# Side-chain preferences of a minibinder against glutaredoxin

The binder covers a surface of glutaredoxin formed mainly by loops and a helix, where exposed tryptophan and phenylalanine rings lie among polar and charged side chains. It is an 81-residue minibinder that meets this surface largely through its second helix and the preceding loop.

Target sequence: MSDTTPTVTIYSTNWCAFCNTEKQWMDKLGVKYISKNVEEDAGAQKELMEKLGGNFQGVPVTDIGGEIILGFDRMKLQNALKKNDLIPQAV

Starting binder sequence: SMIVNLGRLIREVIAERGLTKLLVKVDEKTRIITVYRIEDGKSRQLLASKAKNVDSEEDKRLVAKNFVKLAEKFIAKLDNQ

Folding the sequences together gives this model.
């Protein structure tokens, strides 16, 4: 399958203030992302553990074009989004 | 001191909303923020999060609001049992 478009996946839970804040920030930027709930979706949990090599230290965990960013680290997130040309131009 | 600032902002939101039964504890070494419910001399942990870099005051304020909203949601859920 030919998919050259980088993706943004946010691994989260229902009770995560930093996750909610990251999503709100992404929404404000107009960034499209996939949110996966690792408490409710065993497939998402397995997927995340494989990406982390079993070293899970909490949510959010964000995969931007294959780069894994731990926590709501706005500077790292913004740099990864820019590298992947994922920030829409403002109207 | 980013985590100390964030803890202060959470306490400010708590005060603004009149939530006298909530206590915020900040551990600078571990960077863990914990929110407790205090009732009749007993404490119950509602939330614990390890803080990561949050550079702007606007972002810190938004995080603080979300902490309090989730704490309130937990309290409502517990009170409905």
């Amino acid at each position: 399958m030919s998919d050259t478009t980088p993706t943004v996946t946010i691994y989260s839970t229902n009770w995560c203030a930093f996750c909610n804040t990251e999503k709100q920030w992404m929404d404000k930027l107009g960034v499209k992302y996939i949110s996966k709930n690792v408490e409710e979706d065993a497939g998402a949990q397995k997927e995340l553990m494989e990406k982390l090599g079993g070293n899970f230290q909490g949510v959010p965990v964000t995969d931007i074009g294959g780069e894994i960013i731990l926590g709501f680290d706005r500077m790292k997130l913004q740099n990864a989004l820019k590298k992947n040309d994922l920030i829409p131009q403002a109207v | 001191s980013m985590i100390v600032n964030l803890g202060r902002l959470i306490r400010e939101v708590i005060a603004e909303r009149g939530l006298t039964k909530l206590l915020v504890k900040v551990d600078e070494k571990t960077r863990i923020i914990t929110v407790y419910r205090i009732e009749d001399g007993k404490s119950r942990q509602l939330l614990a999060s390890k803080a990561k870099n949050v550079d702007s005051e606007e972002d810190k304020r938004l995080v603080a609001k979300n902490f309090v909203k989730l704490a309130e949601k937990f309290i409502a859920k517990l009170d409905n049992q």

All structures and binding outcomes here are computed predictions, not measurements. Each candidate is compared with the template, the best design up to that point, and all mutations are in the binder.

## 1. Ser49Phe and Lys73Leu

Together, Ser49Phe and Lys73Leu rank far worse than the starting design. In the template, Ser49 on strand 3 rests against target Phe18, and Lys73 on helix 2 against target Trp15. The candidate cannot be placed reliably on the target, and neither mutation can be singled out.

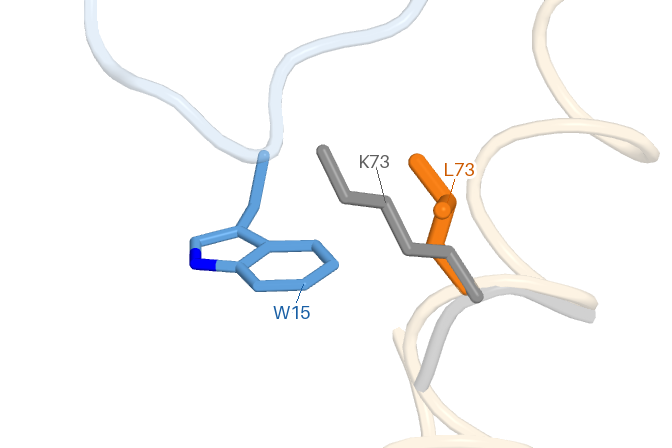
Lys73Leu overlaid on the template's pose, with the old side chain gray, the new one orange and target Trp15 blue. Throughout, dashed lines are the polar contacts of just the one model drawn; some don't hold up in repeat predictions, and the text doesn't count them.

## 2. Val54Leu and Val63Ala

Val54Leu with Val63Ala gives a far poorer predicted binder. Both valines, in the loop and helix 2 respectively, contact target Phe18, and Val63 also meets target Thr21. Enlarging one while shrinking the other may spoil the fit around the ring, though no dependable complex shows this.

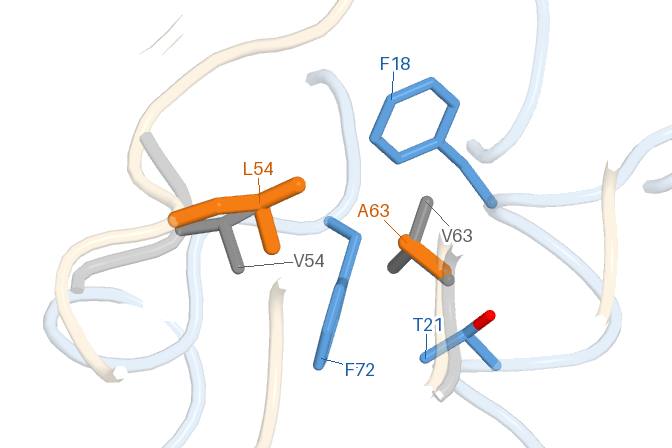
Val54Leu and Val63Ala on the template's pose, beside target Phe18, Thr21 and Phe72.

## 3. Lys52Met

Lys52Met is expected to enhance affinity and joins the template. The loop lysine lies against target Leu70 and Gly71, whereas methionine keeps only Gly71, and binder Leu62 loses contact with target Thr21 and Gln24. These losses do not explain the gain, although an uncharged chain may suit this largely nonpolar spot.

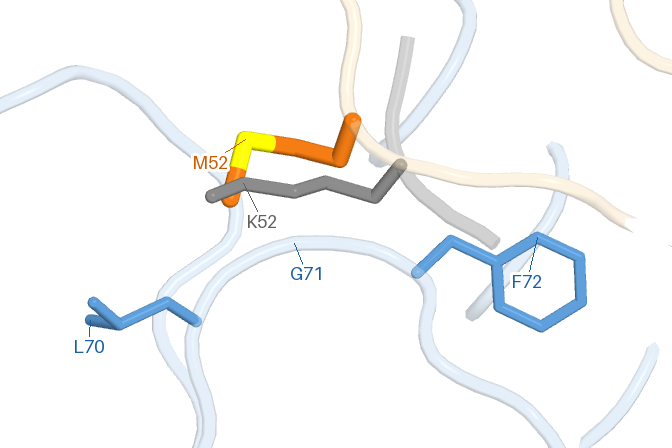
Lys52Met with target Leu70, Gly71 and Phe72.

## 4. Asn53Gly

Asn53Gly leaves predicted affinity about the same and is not kept. The loop asparagine only grazes target Phe72, while glycine forms a main-chain hydrogen bond with the backbone of target Asp73. Added flexibility may offset that bond.

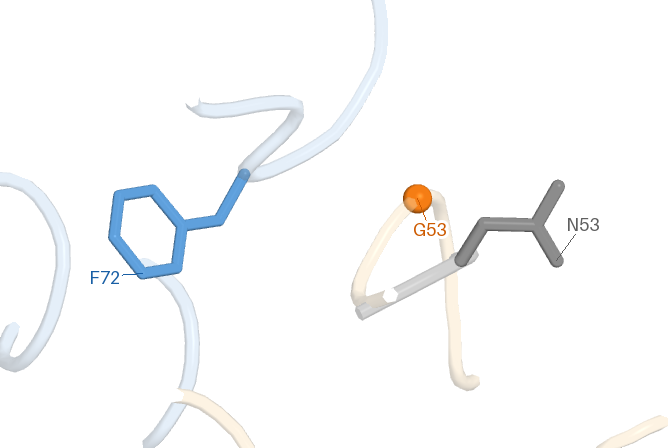
Asn53Gly beside target Phe72.

## 5. Val63Trp

Val63Trp is expected to reduce affinity sharply. Valine fits against target Phe18 and Thr21, and the much larger indole probably cannot occupy the same space. No convincing bound arrangement emerges.

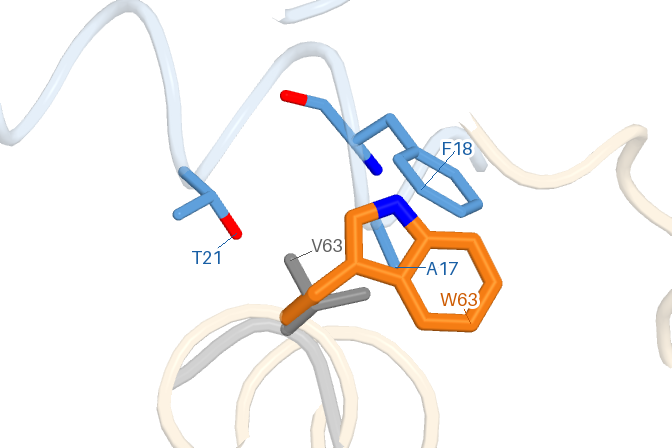
Val63Trp superposed on the template's pose, near target Ala17, Phe18 and Thr21.

## 6. Asn66Leu

The Asn66Leu candidate ranks far worse. From helix 2, asparagine touches target Ala17 and hydrogen-bonds to target Thr21 and Gln24. Leucine is similar in size but cannot make these bonds, which may explain why its complex is poorly defined.

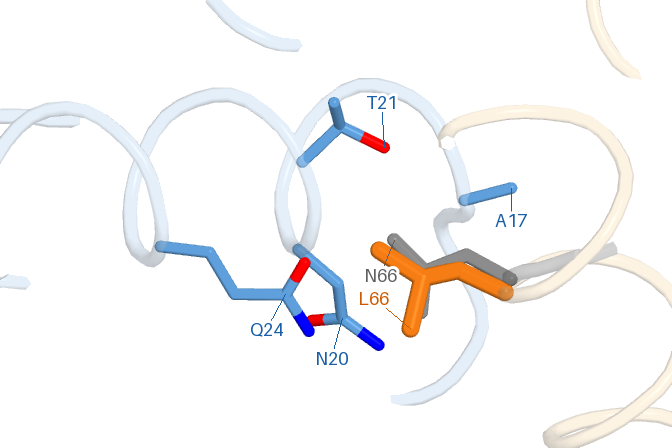
Asn66Leu on the template's pose, with target Ala17, Asn20, Thr21 and Gln24.

## 7. Lys50Thr and Asp59Lys

Combining Lys50Thr and Asp59Lys yields a much poorer predicted binder, with no reliable placement. Lys50 on strand 3 only brushes target Phe18 and Gln57, but Asp59 on helix 2 contacts target Phe72 and forms a salt bridge with target Arg74. Charge reversal there is a plausible cause, though it is not tested alone.

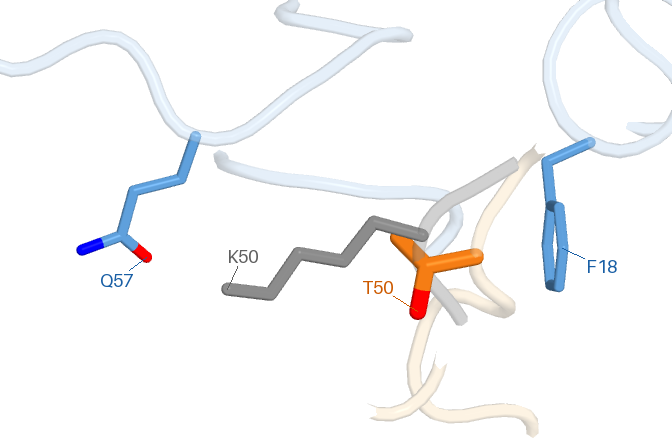
Lys50Thr overlaid on the template's pose, near target Phe18 and Gln57.

## 8. Phe67Val

Phe67Val ranks far below the template. The ring on helix 2 lies against target Ala17 and Phe18, and valine is probably too short to cover them. How this candidate would sit is uncertain.

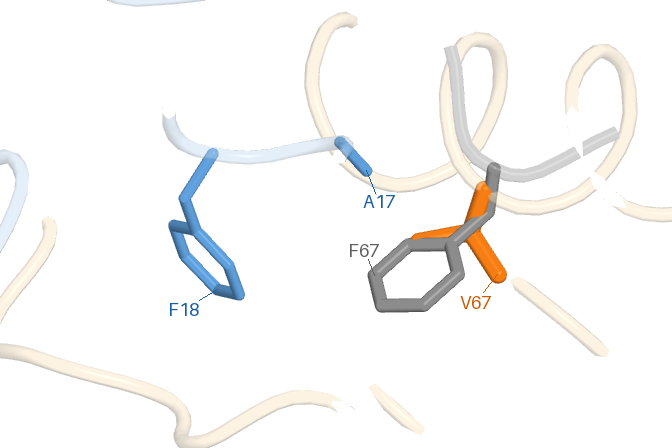
Phe67Val facing target Ala17 and Phe18.

## 9. Phe67Ile

Phe67Ile is also expected to reduce affinity greatly, again without a trustworthy complex. Isoleucine is larger than valine but still branched and aliphatic, suggesting that target Ala17 and Phe18 favor a broad, flat ring over hydrophobicity alone.

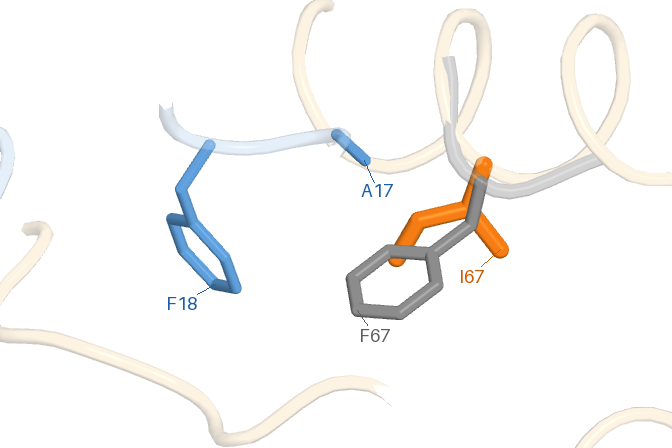
Phe67Ile with target Ala17 and Phe18.

## 10. Val63Ala

Alone, Val63Ala makes a far poorer predicted binder whose position is unresolved. Alanine presumably leaves a gap where valine meets target Phe18 and Thr21. Taken with the tryptophan result, this implies a narrow size tolerance.

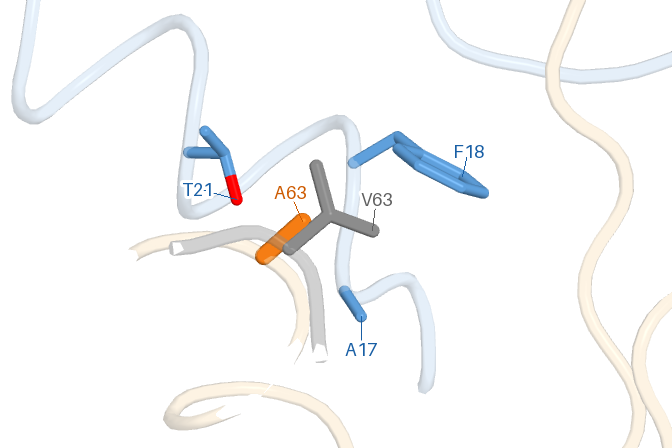
Val63Ala beside target Ala17, Phe18 and Thr21.

## 11. Asp59Glu

With Asp59Glu, the candidate ranks far worse and lacks a credible binding mode. Glutamate keeps the charge but adds a methylene group. Pairing with target Arg74 while resting on target Phe72 therefore seems to depend on aspartate's shorter reach.

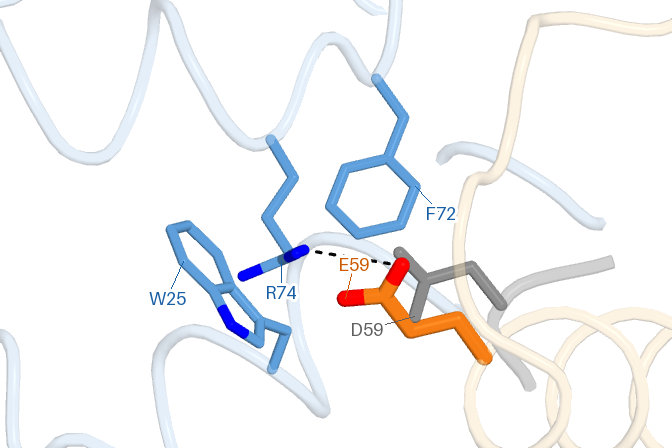
Asp59Glu with target Trp25, Phe72 and Arg74.

## 12. Ser49Asn

Ser49Asn is expected to enhance affinity greatly and is carried forward. In the current template, serine only skims target Phe18. Asparagine hydrogen-bonds to the backbone of target Trp15 and Ala17 and nestles against Cys16 and Phe18, so its longer amide probably anchors the strand. Elsewhere, binder Arg31 gains a hydrogen bond to the backbone of target Gln57, and binder Asp55 comes near the like-charged target Asp73.

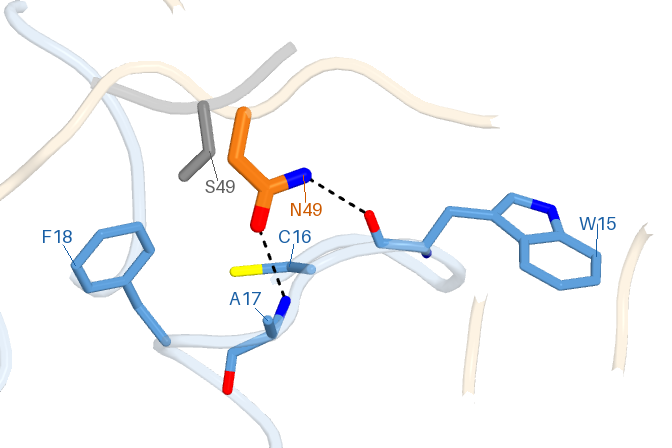
Ser49Asn with target Trp15, Cys16, Ala17 and Phe18.

## 13. Leu6Gln and Asn53Asp

The pair Leu6Gln and Asn53Asp ranks far worse, with no dependable docked structure. Leu6 on helix 1 contacts target Phe18, and Asn53 now pairs backbone to backbone with target Phe72. Lost nonpolar contact or added negative charge near target Asp73 could be responsible.

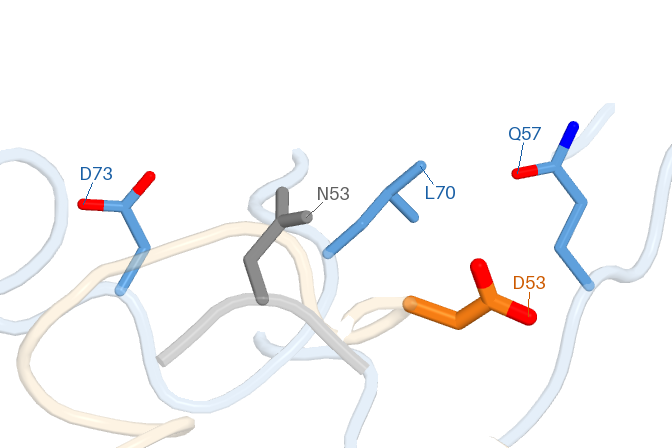
Asn53Asp on the template's pose, with target Gln57, Leu70 and Asp73.

## 14. Met52Val

Met52Val gives a poorer predicted binder. Methionine now spans target Gln57, Gly58, Leu70 and Gly71, whereas valine meets Phe18 and Gly71, and the hydrogen bond from binder Arg31 disappears. Valine appears too short to bridge these target segments.

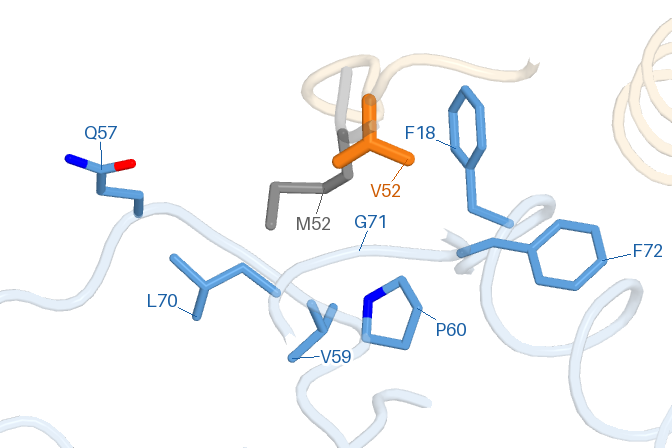
Met52Val among target residues including Phe18, Gln57, Leu70 and Gly71.

## 15. Ala51Met and Leu70Arg

Ala51Met plus Leu70Arg is expected to reduce affinity severely, and the bound geometry is unclear. Ala51 in the loop scarcely reaches target Phe18, while binder Leu70 on helix 2 covers target Trp15, Cys16 and Ala17. A charge may suit that nonpolar patch badly, but the bulkier methionine could also contribute.

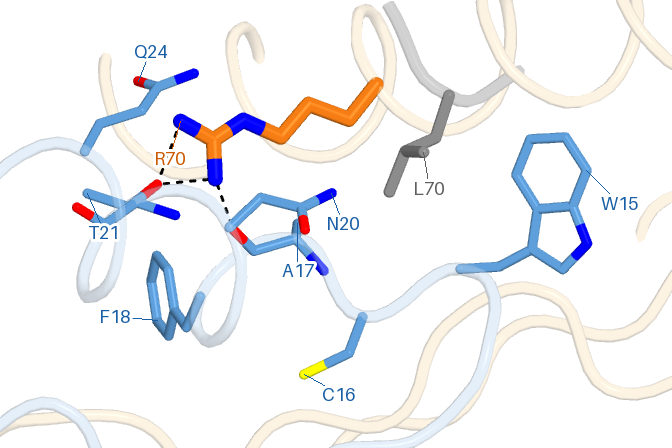
Leu70Arg near target residues including Trp15, Cys16, Ala17 and Phe18.

## 16. Leu47His

Leu47His ranks worse than the template. Both side chains make only marginal contact from strand 3 with target Trp15, so local contacts offer little explanation. Binder Arg31 also loses its bond to target Gln57.

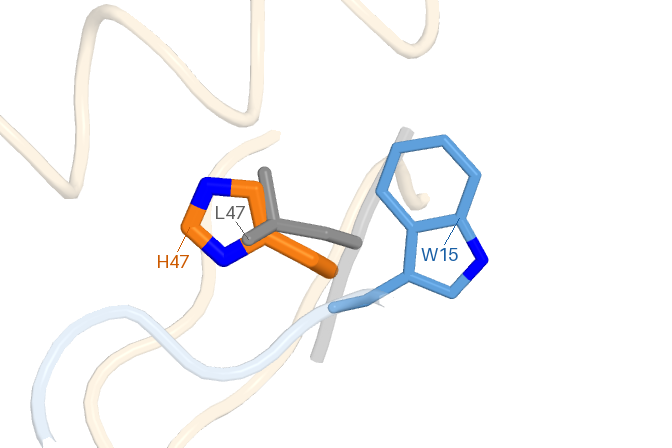
Leu47His beside target Trp15.

## 17. Met52Leu

Met52Leu ranks about level with the template, so methionine stays. Leucine contacts target Gly58, Val59 and Gly71, giving up Gln57 and Leu70 but still bridging both segments. The bond from binder Arg31 is lost here too, suggesting that its loss alone does not explain candidates 14 and 16.

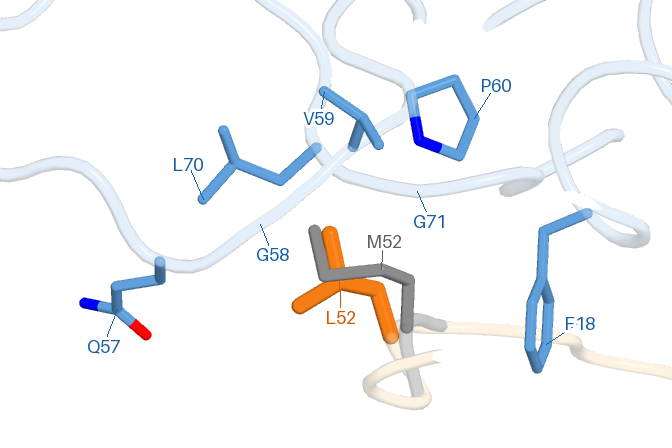
Met52Leu among target residues including Gln57, Gly58, Val59 and Gly71.

## 18. Phe67Tyr

Phe67Tyr is a poorer predicted binder. Tyrosine retains contact with target Ala17 and Phe18, but Phe18 loses binder Asn49 as a neighbor and gains binder Met52. The added hydroxyl may disturb a close nonpolar fit, at less cost than removing the ring.

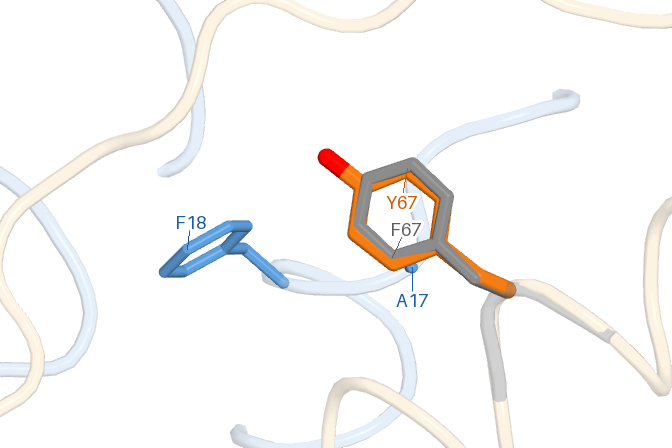
Phe67Tyr against target Ala17 and Phe18.

## 19. Asp55Lys and Phe74Arg

Asp55Lys and Phe74Arg together are expected to enhance affinity, and both are kept. In the binder's loop, Lys55 replaces a like-charge approach to target Asp73 with a salt bridge. On helix 2, arginine lies against target Trp15 as phenylalanine did, possibly adding a cation–π attraction. Either mutation could account for the gain.

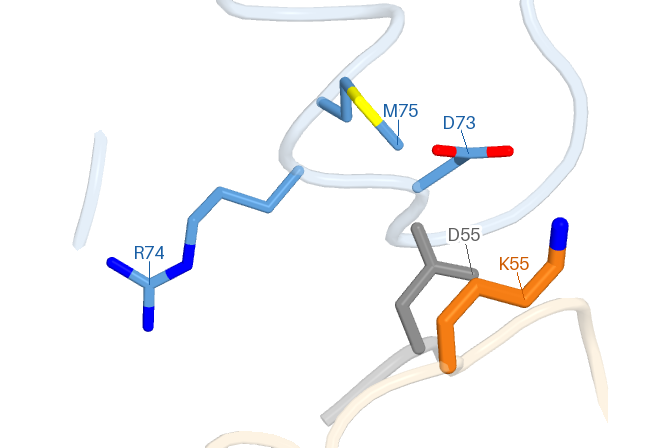
Asp55Lys with target Asp73, Arg74 and Met75.

## The final design and what the predictions favor

Candidate 19 is the best overall and ranks far better than the start. It carries Ser49Asn, Lys52Met, Asp55Lys and Phe74Arg, and its interface is predicted with confidence.

Final binder sequence: SMIVNLGRLIREVIAERGLTKLLVKVDEKTRIITVYRIEDGKSRQLLANKAMNVKSEEDKRLVAKNFVKLAEKRIAKLDNQ

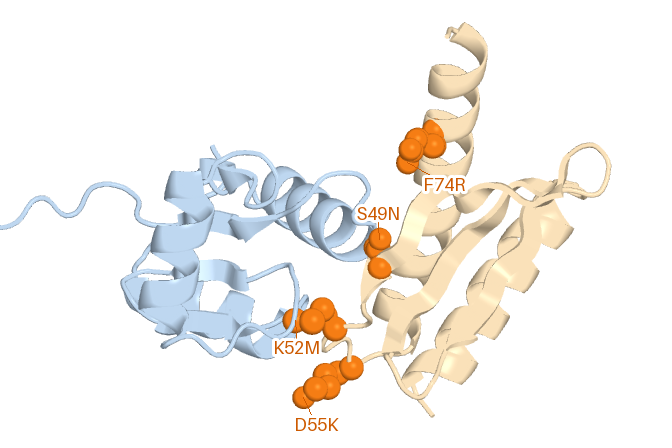
The final complex, with the target pale blue, the binder pale orange and side chains that differ from the start as orange spheres.

The predictions favor closely fitted nonpolar cover over the target stretch from Trp15 to Phe18. Binder Val63 and Phe67 have the clearest support, with Leu6, Val54 and Leu70 completing the patch. At binder position 52, a nonpolar chain with enough reach, methionine or leucine, is preferred.

Around this core, they favor precisely placed polar groups: binder Asn49 for the backbone of target Trp15 and Ala17, binder Asn66 for target Thr21 and Gln24, and binder Asp59 for target Arg74. Binder Lys55 and Arg74, facing target Asp73 and Trp15, are supported only as a pair.

The binder changes to avoid, by these predictions, are a much larger or smaller residue at 63, removing or hydroxylating the ring at 67, leucine in place of the amide at 66, a longer acid at 59, valine at 52 and histidine at 47.